# Mutating a minibinder against a deazaflavin-dependent nitroreductase

The target was a deazaflavin-dependent nitroreductase from Mycobacteriaceae.

Target sequence: MTEGVTSDTYRELSESGVQKHNNRMIRLLRENGGKLPGVPDDEMPVLIVTITGAKSGIQRLTPLGYFEHRGRRFVVGSNGGQERPPSWIFNVRANPEVTVEVVPNVYAAVARELNSEERHRMFQALAAKYAFFGDYQSRITRVIPMFELVPC

Starting binder: SDDDDDDFIFNNPWLSRYYYDIENSPPNKEEREKLVKKIVKKLKKMGFPEEFIEEVKKKLEELVKKLSQ

This is the structural model for those sequences.
């Protein structure tokens, strides 16, 4: 589709494409009470985070899978087990104040990056529930970060 | 850059899960192709546009080809 337009290097098309898919998912979540139609209930649930771009300063809505553990919510920078981290982790590191929507409830939060010890324990809990996260970590050299979404 | 290098297939847990399922399918190419067809049918039932479904299908077919060398 975009090889002739250098799709991998043309920022405007790349940002439009990812944002197009994100907006579709957000619409489906909002229309279906926070669930995606046809996705089993045992799949990782999805929330929506408003994240300010580190370079642009533009706020964008980003759907993220989340792990709930003892009443606390965590998002995981696994990027599907790819070595390249997802862009959102750089953005929340630069701009940790976020808005979280667990459809239909919206609240202000801080994306707090877990330290090494906390991350180890929480990642073990995550992988115990969703084994594929353990596989992701075993295949890559970077440490997959976790962030708690701390209500404020 | 803010999100210009992200790949949509890894952008969310259920799409990346489909990719993972194919990677961890030990069967031959034929079984992996069947899995892609099942995923495409599921996306159609979920109501995604055909254009999006074709993008996902293409990514998964490329993976099957890579795994089947």
């Amino acid at each position: 589709m975009t090889e002739g337009v250098t799709s991998d290097t043309y920022r405007e098309l790349s940002e439009s494409g990812v944002q197009k898919h994100n907006n579709r998912m957000i619409r489906l979540l909002r229309e279906n009470g926070g669930k995606l139609p046809g996705v089993p209930d045992d799949e990782m649930p999805v929330l929506i985070v408003t994240i300010t771009g580190a370079k642009s300063g533009i706020q964008r809505l980003t759907p993220l899978g989340y792990f709930e553990h003892r009443g606390r919510r965590f998002v995981v920078g696994s990027n599907g087990g790819q070595e390249r981290p997802p862009s959102w982790i750089f953005n929340v590191r630069a701009n940790p104040e976020v808005t979280v929507e667990v459809v239909p409830n919206v609240y202000a939060a801080v994306a707090r990056e877990l330290n090494s010890e906390e991350r180890h324990r929480m990642f073990q809990a995550l992988a115990a529930k969703y084994a594929f996260f353990g596989d992701y970590q075993s295949r890559i050299t970077r440490v997959i970060p976790m962030f708690e979404l701390v209500p404020c | 850059s803010d999100d210009d290098d992200d790949d949509f297939i890894f952008n969310n847990p259920w799409l990346s899960r489909y990719y993972y399922d194919i990677e961890n399918s030990p069967p031959n190419k034929e079984e992996r192709e069947k899995l892609v067809k099942k995923i495409v049918k599921k996306l159609k039932k979920m109501g995604f546009p055909e254009e999006f479904i074709e993008e996902v299908k293409k990514k998964l077919e490329e993976l099957v080809k890579k795994l089947s060398q």

Nothing here was measured in a lab: all structures and binding effects were computational predictions.

## 1. E23A + M46L

E23A + M46L left the binder weaker in the prediction. In the binder's first helix, E23 had formed a salt bridge with target R139, while alanine made no lasting contact. In the second helix, M46 had rested against target loop residues P37 and V39, and leucine met G38 instead. Either change could have been responsible, and the starting sequence remained the working design.

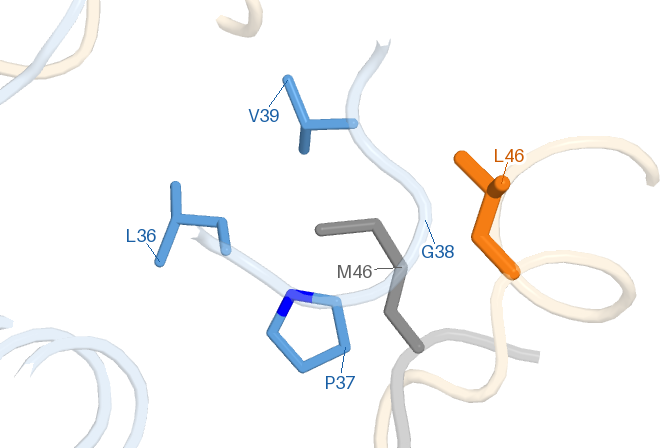
M46L beside target L36, P37, G38 and V39, with the old side chain in gray, the new one in orange and target residues in blue. Each close-up shows one of several predicted models, with close polar atoms joined by dashes; the text counts only contacts that most of the models share.

## 2. F52Y

With F52Y, predicted binding held about steady. F52, in the binder's third helix, had leaned on target H21. Tyrosine, the same ring with a hydroxyl added, kept that contact and also reached target R24. Elsewhere, binder D2 lost its salt bridge to target R60, possibly offsetting any benefit. The mutation was not kept.

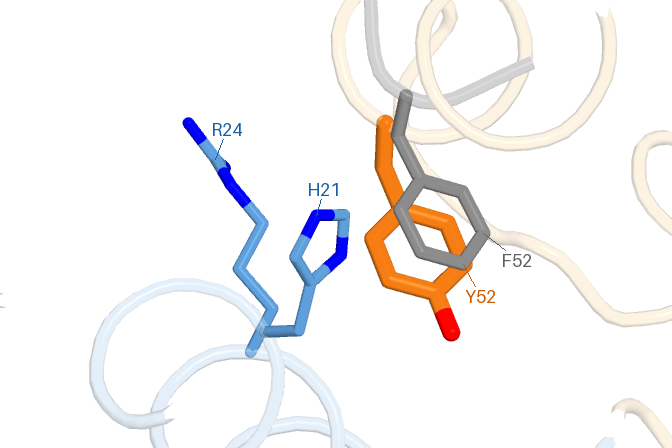
F52Y with target H21 and R24.

## 3. F10L + S16W

The predicted outcome for F10L + S16W, against the working design, was a large loss. The binder's loop residue F10 had lain against target N79, G80 and Q82, while S16, in the first helix, only grazed target G80 and Y136. The variant could not be placed reliably on the target, so its contacts were unknown. Losing a flat ring or crowding in a tryptophan were both plausible causes, and both mutations were dropped.

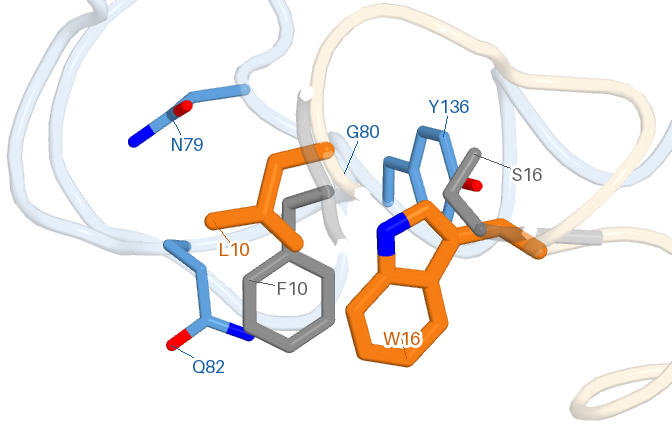
F10L + S16W with target N79, G80, Q82 and Y136.

## 4. D5E

D5E left the binder about equally good in the prediction. D5, in the binder's acidic N-terminal loop, had formed a salt bridge with target R84. Glutamate, longer but still negative, preserved it, suggesting that this pairing tolerated some extra length. The working design kept D5.

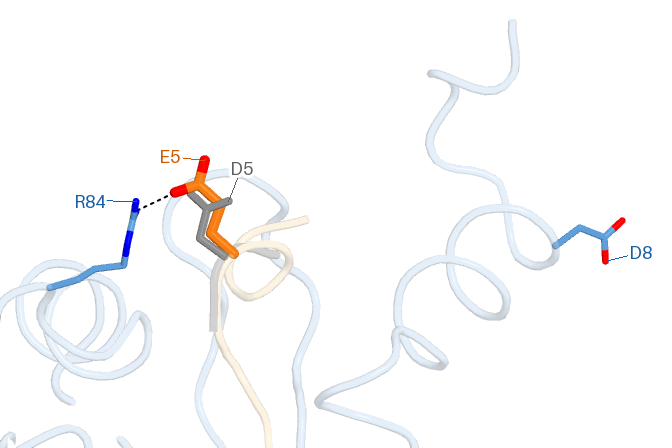
D5E with target D8 and R84.

## 5. E23A

With E23A alone, predicted binding weakened. The salt bridge to target R139 disappeared again, and the binder's N-terminal contacts shuffled, with D3 taking over some of those made by D2. Removing the glutamate was therefore costly even without M46L, probably because the target's arginine lost its charged partner. E23 stayed.

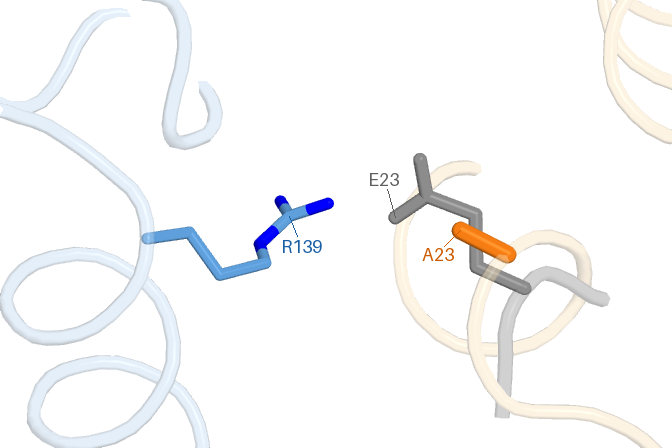
E23A with target R139.

## 6. D5Y

The predicted outcome for D5Y was a loss. Tyrosine gave up the salt bridge to target R84, instead touching target V18 and hydrogen bonding to R60. Binder D2 and D6 also lost hydrogen bonds to target S87. Since glutamate had been tolerated, this loop position seemed to prefer an acid to a bulky neutral ring. The mutation was discarded.

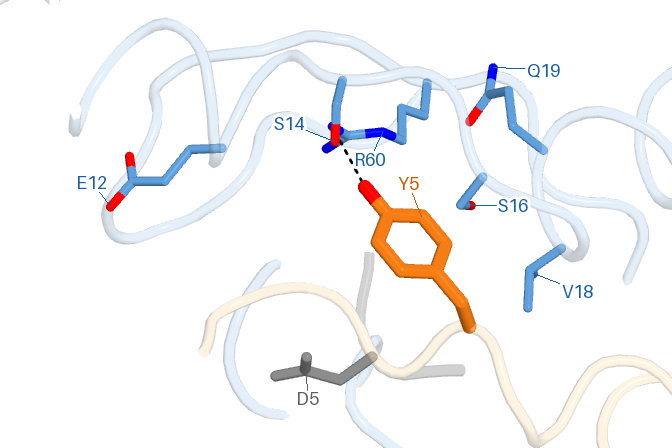
D5Y near target V18, Q19 and R60, with the old binder laid onto the new pose.

## 7. D6P

D6P made for a stronger binder in the prediction. Binder D6 had touched target V18 and hydrogen bonded to both the backbone and side chain of S87. Proline sat against target R84 instead, while binder D5 left that arginine and took over the bonds to S87. Proline restricts the backbone and may have steadied this new arrangement. The variant became the working design.

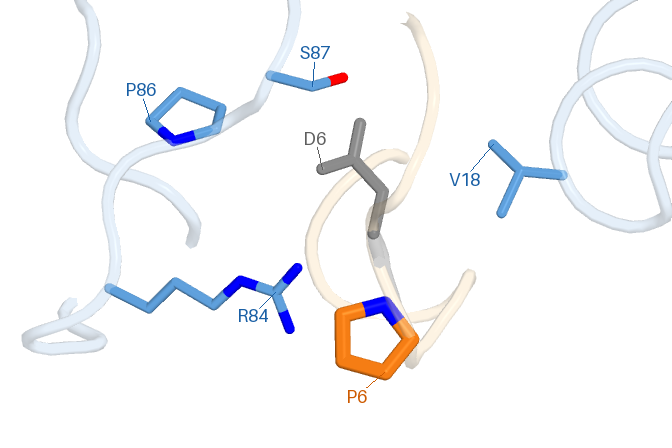
D6P with target V18, R84, P86 and S87.

## 8. F52Y

With F52Y added to the P6 design, predicted binding weakened. Tyrosine again touched target R24 as well as H21, so its own contacts offered no explanation. Farther away, binder D3 lost a salt bridge to target R60, and binder P13 moved from target M25 toward G65. The working design retained F52.

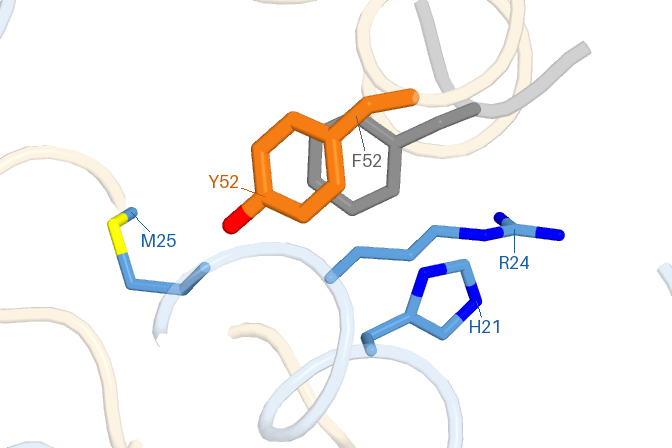
F52Y with target H21, R24 and M25.

## 9. K45M + M46R

The predicted outcome for K45M + M46R was a large loss. In the binder's second helix, K45 had touched target G38, and M46 had nestled against L36 and V39. Methionine at 45 made no stable contact. Arginine at 46 lay along target P37, G38 and V39 and hydrogen bonded to the G38 backbone, but no longer touched L36. A charge may have suited this nonpolar patch poorly, though the two effects could not be separated. Neither mutation was kept.

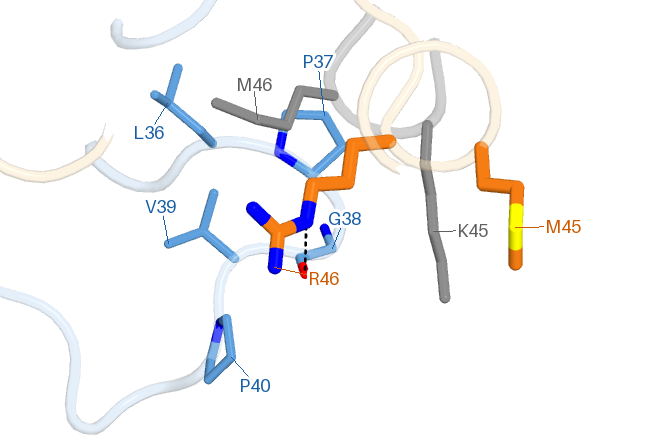
K45M + M46R with target L36, P37, G38, V39 and P40.

## 10. F10S + W14L

F10S + W14L left the binder far weaker in the prediction. Binder F10 had covered target N79 and Q82, and W14, in the first helix, had occupied a hydrophobic patch formed by target M25, L29, L36 and V46. No trustworthy pose emerged for the variant. Removing both rings probably sacrificed too much packing, although neither could be blamed individually. The working design was unchanged.

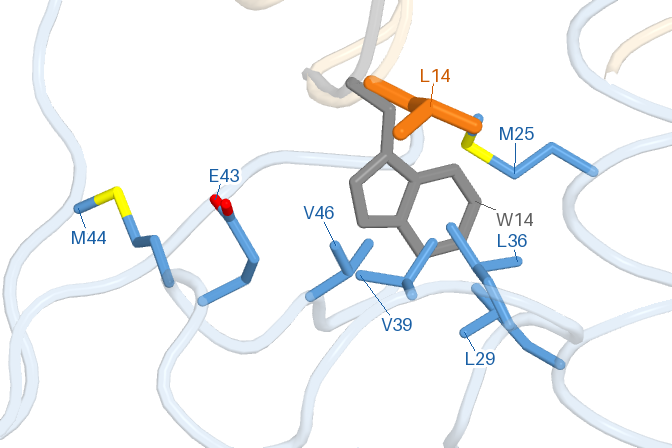
W14L with target M25, L29, L36, V39 and V46.

## 11. Y20R

With Y20R, predicted binding weakened sharply. Y20, in the binder's first helix, had fitted against target F132, D135, Y136 and R139 and hydrogen bonded to D135. Arginine retained only the Y136 contact. Tyrosine likely suited this target helix by offering a ring to the aromatic residues and a hydroxyl to the aspartate, whereas arginine brought a positive charge near target R139. Y20 stayed.

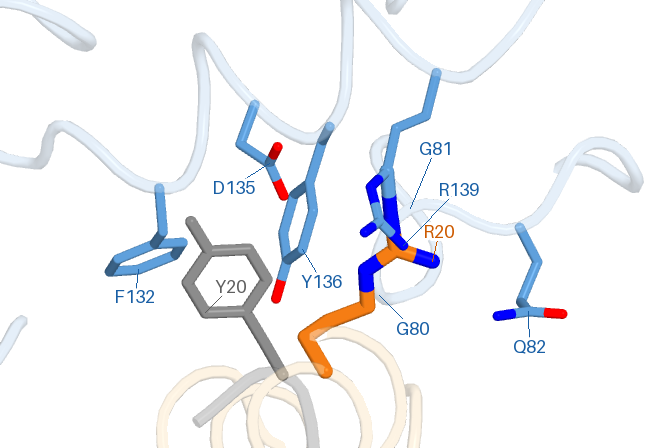
Y20R with target F132, D135, Y136 and R139.

## 12. D5Q

The predicted outcome for D5Q was a large loss. In the working design, binder D5 touched target P86 and hydrogen bonded to S87. Glutamine turned instead to target V18 and N22, the pose shifted, and binder P6 lost contact with target R84. Like D5Y, this suggested that an acid at position 5 helped to seat the loop. The mutation was dropped.

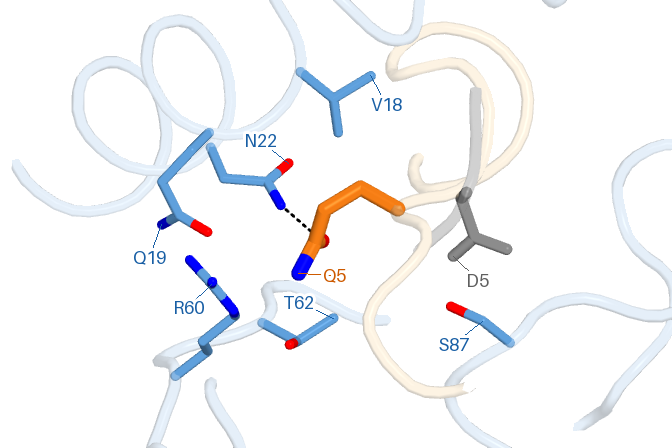
D5Q near target V18, N22 and S87, with the old binder laid onto the new pose.

## 13. W14F

W14F produced a stronger binder in the prediction. Phenylalanine kept tryptophan's contacts with target M25, L36 and V46, and exchanged L29 for V39. The smaller, entirely nonpolar ring may have fitted this hydrophobic patch more comfortably while preserving the aromatic bulk that leucine lacked. W14F joined D6P in the working design.

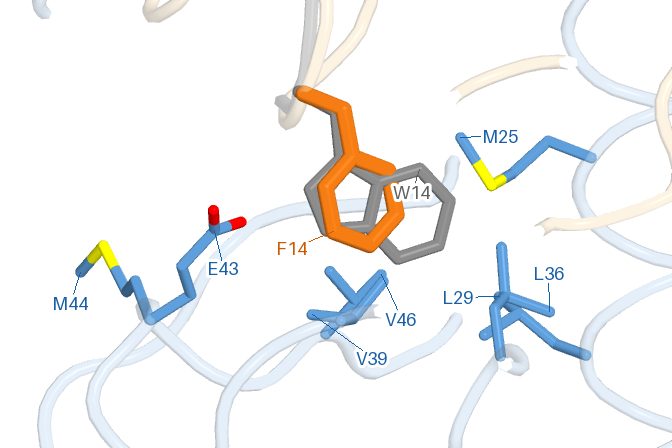
W14F with target M25, L29, L36, V39 and V46.

## 14. F52Y

With F52Y on this background, predicted binding stayed roughly level. Tyrosine once more spanned target H21 and R24. Binder D4 and R17 gained salt bridges to target R60 and E43, respectively, while binder F14 lost target L36. These shifts may have cancelled out, and the mutation was not carried forward.

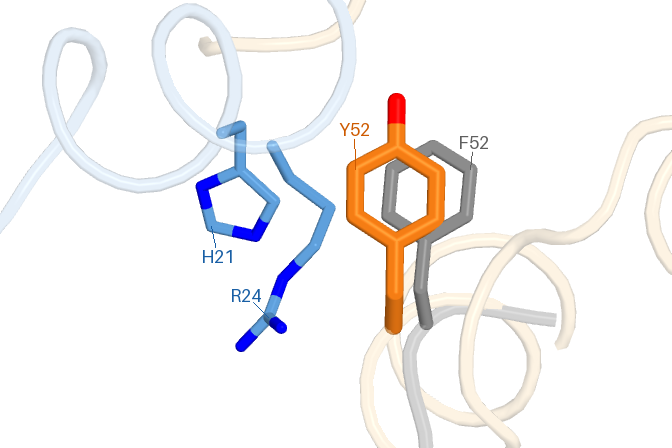
F52Y with target H21 and R24.

## 15. F48L

The predicted outcome for F48L was a loss. F48, in the loop between the binder's second and third helices, had spread across target R24, M25, L28 and L36. Leucine reached only L28. Being hydrophobic was apparently not enough here without the breadth of the ring, and F48 stayed.

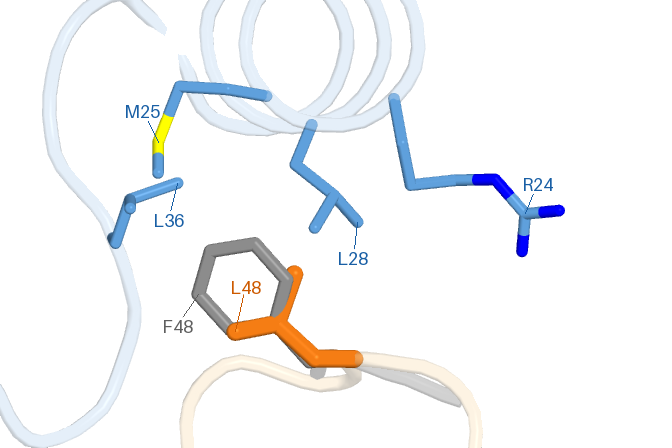
F48L with target R24, M25, L28 and L36.

## 16. P6D + F52Y

P6D + F52Y left the binder stronger in the prediction. Position 6 gave up proline's contact with target R84, and the restored aspartate took back the hydrogen bonds to target S87 from binder D5. Y52 again added target R24 to H21. The gain could not be assigned to either mutation: F52Y had never helped alone, and D6P had previously been an improvement. Their effects seemed to depend on the surrounding sequence. Both mutations were kept.

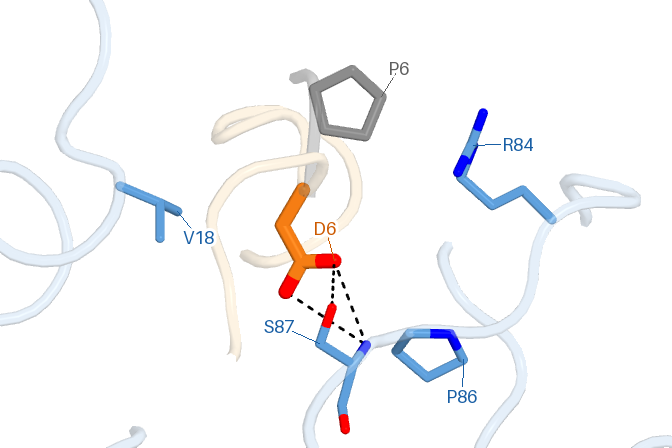
P6D with target V18, R84, P86 and S87.

## The best design

That last variant was the best overall. With position 6 back to aspartate, it differed from the start only by W14F + F52Y, yet it was predicted to bind far better, with a confidently modelled interface.

Final binder: SDDDDDDFIFNNPFLSRYYYDIENSPPNKEEREKLVKKIVKKLKKMGFPEEYIEEVKKKLEELVKKLSQ

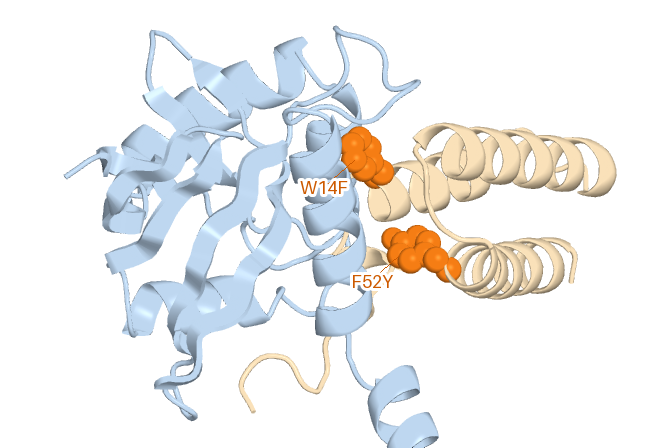
The final complex, with the target in pale blue, the binder in pale orange and side chains that differ from the start as orange spheres.

## What this target wants

The predictions favored aromatic side chains on the target's hydrophobic patch around M25, L28, L36, V39 and V46. Phenylalanine beat tryptophan at binder position 14 and leucine at 48, with binder P13 and M46 adding nonpolar contacts. On the target helix carrying F132, D135, Y136 and R139, they favored tyrosine at binder position 20 and glutamate at 23.

They also favored an acidic N-terminal loop on the binder. In the best design, D2 held the target's A54–S56 backbone and R60, D5 paired with target R84, and D6 bonded to target S87. Proline at 6 and tyrosine at 52, the latter against target H21 and R24, were choices that depended on context.

The predictions argued against tyrosine or glutamine at binder position 5, arginine at 20, alanine at 23 and leucine at 48. Replacing binder F10, which faced target N79 and Q82, or K45 and M46, which faced the target's L36–V39 loop, also looked risky, though that evidence came only from paired mutations.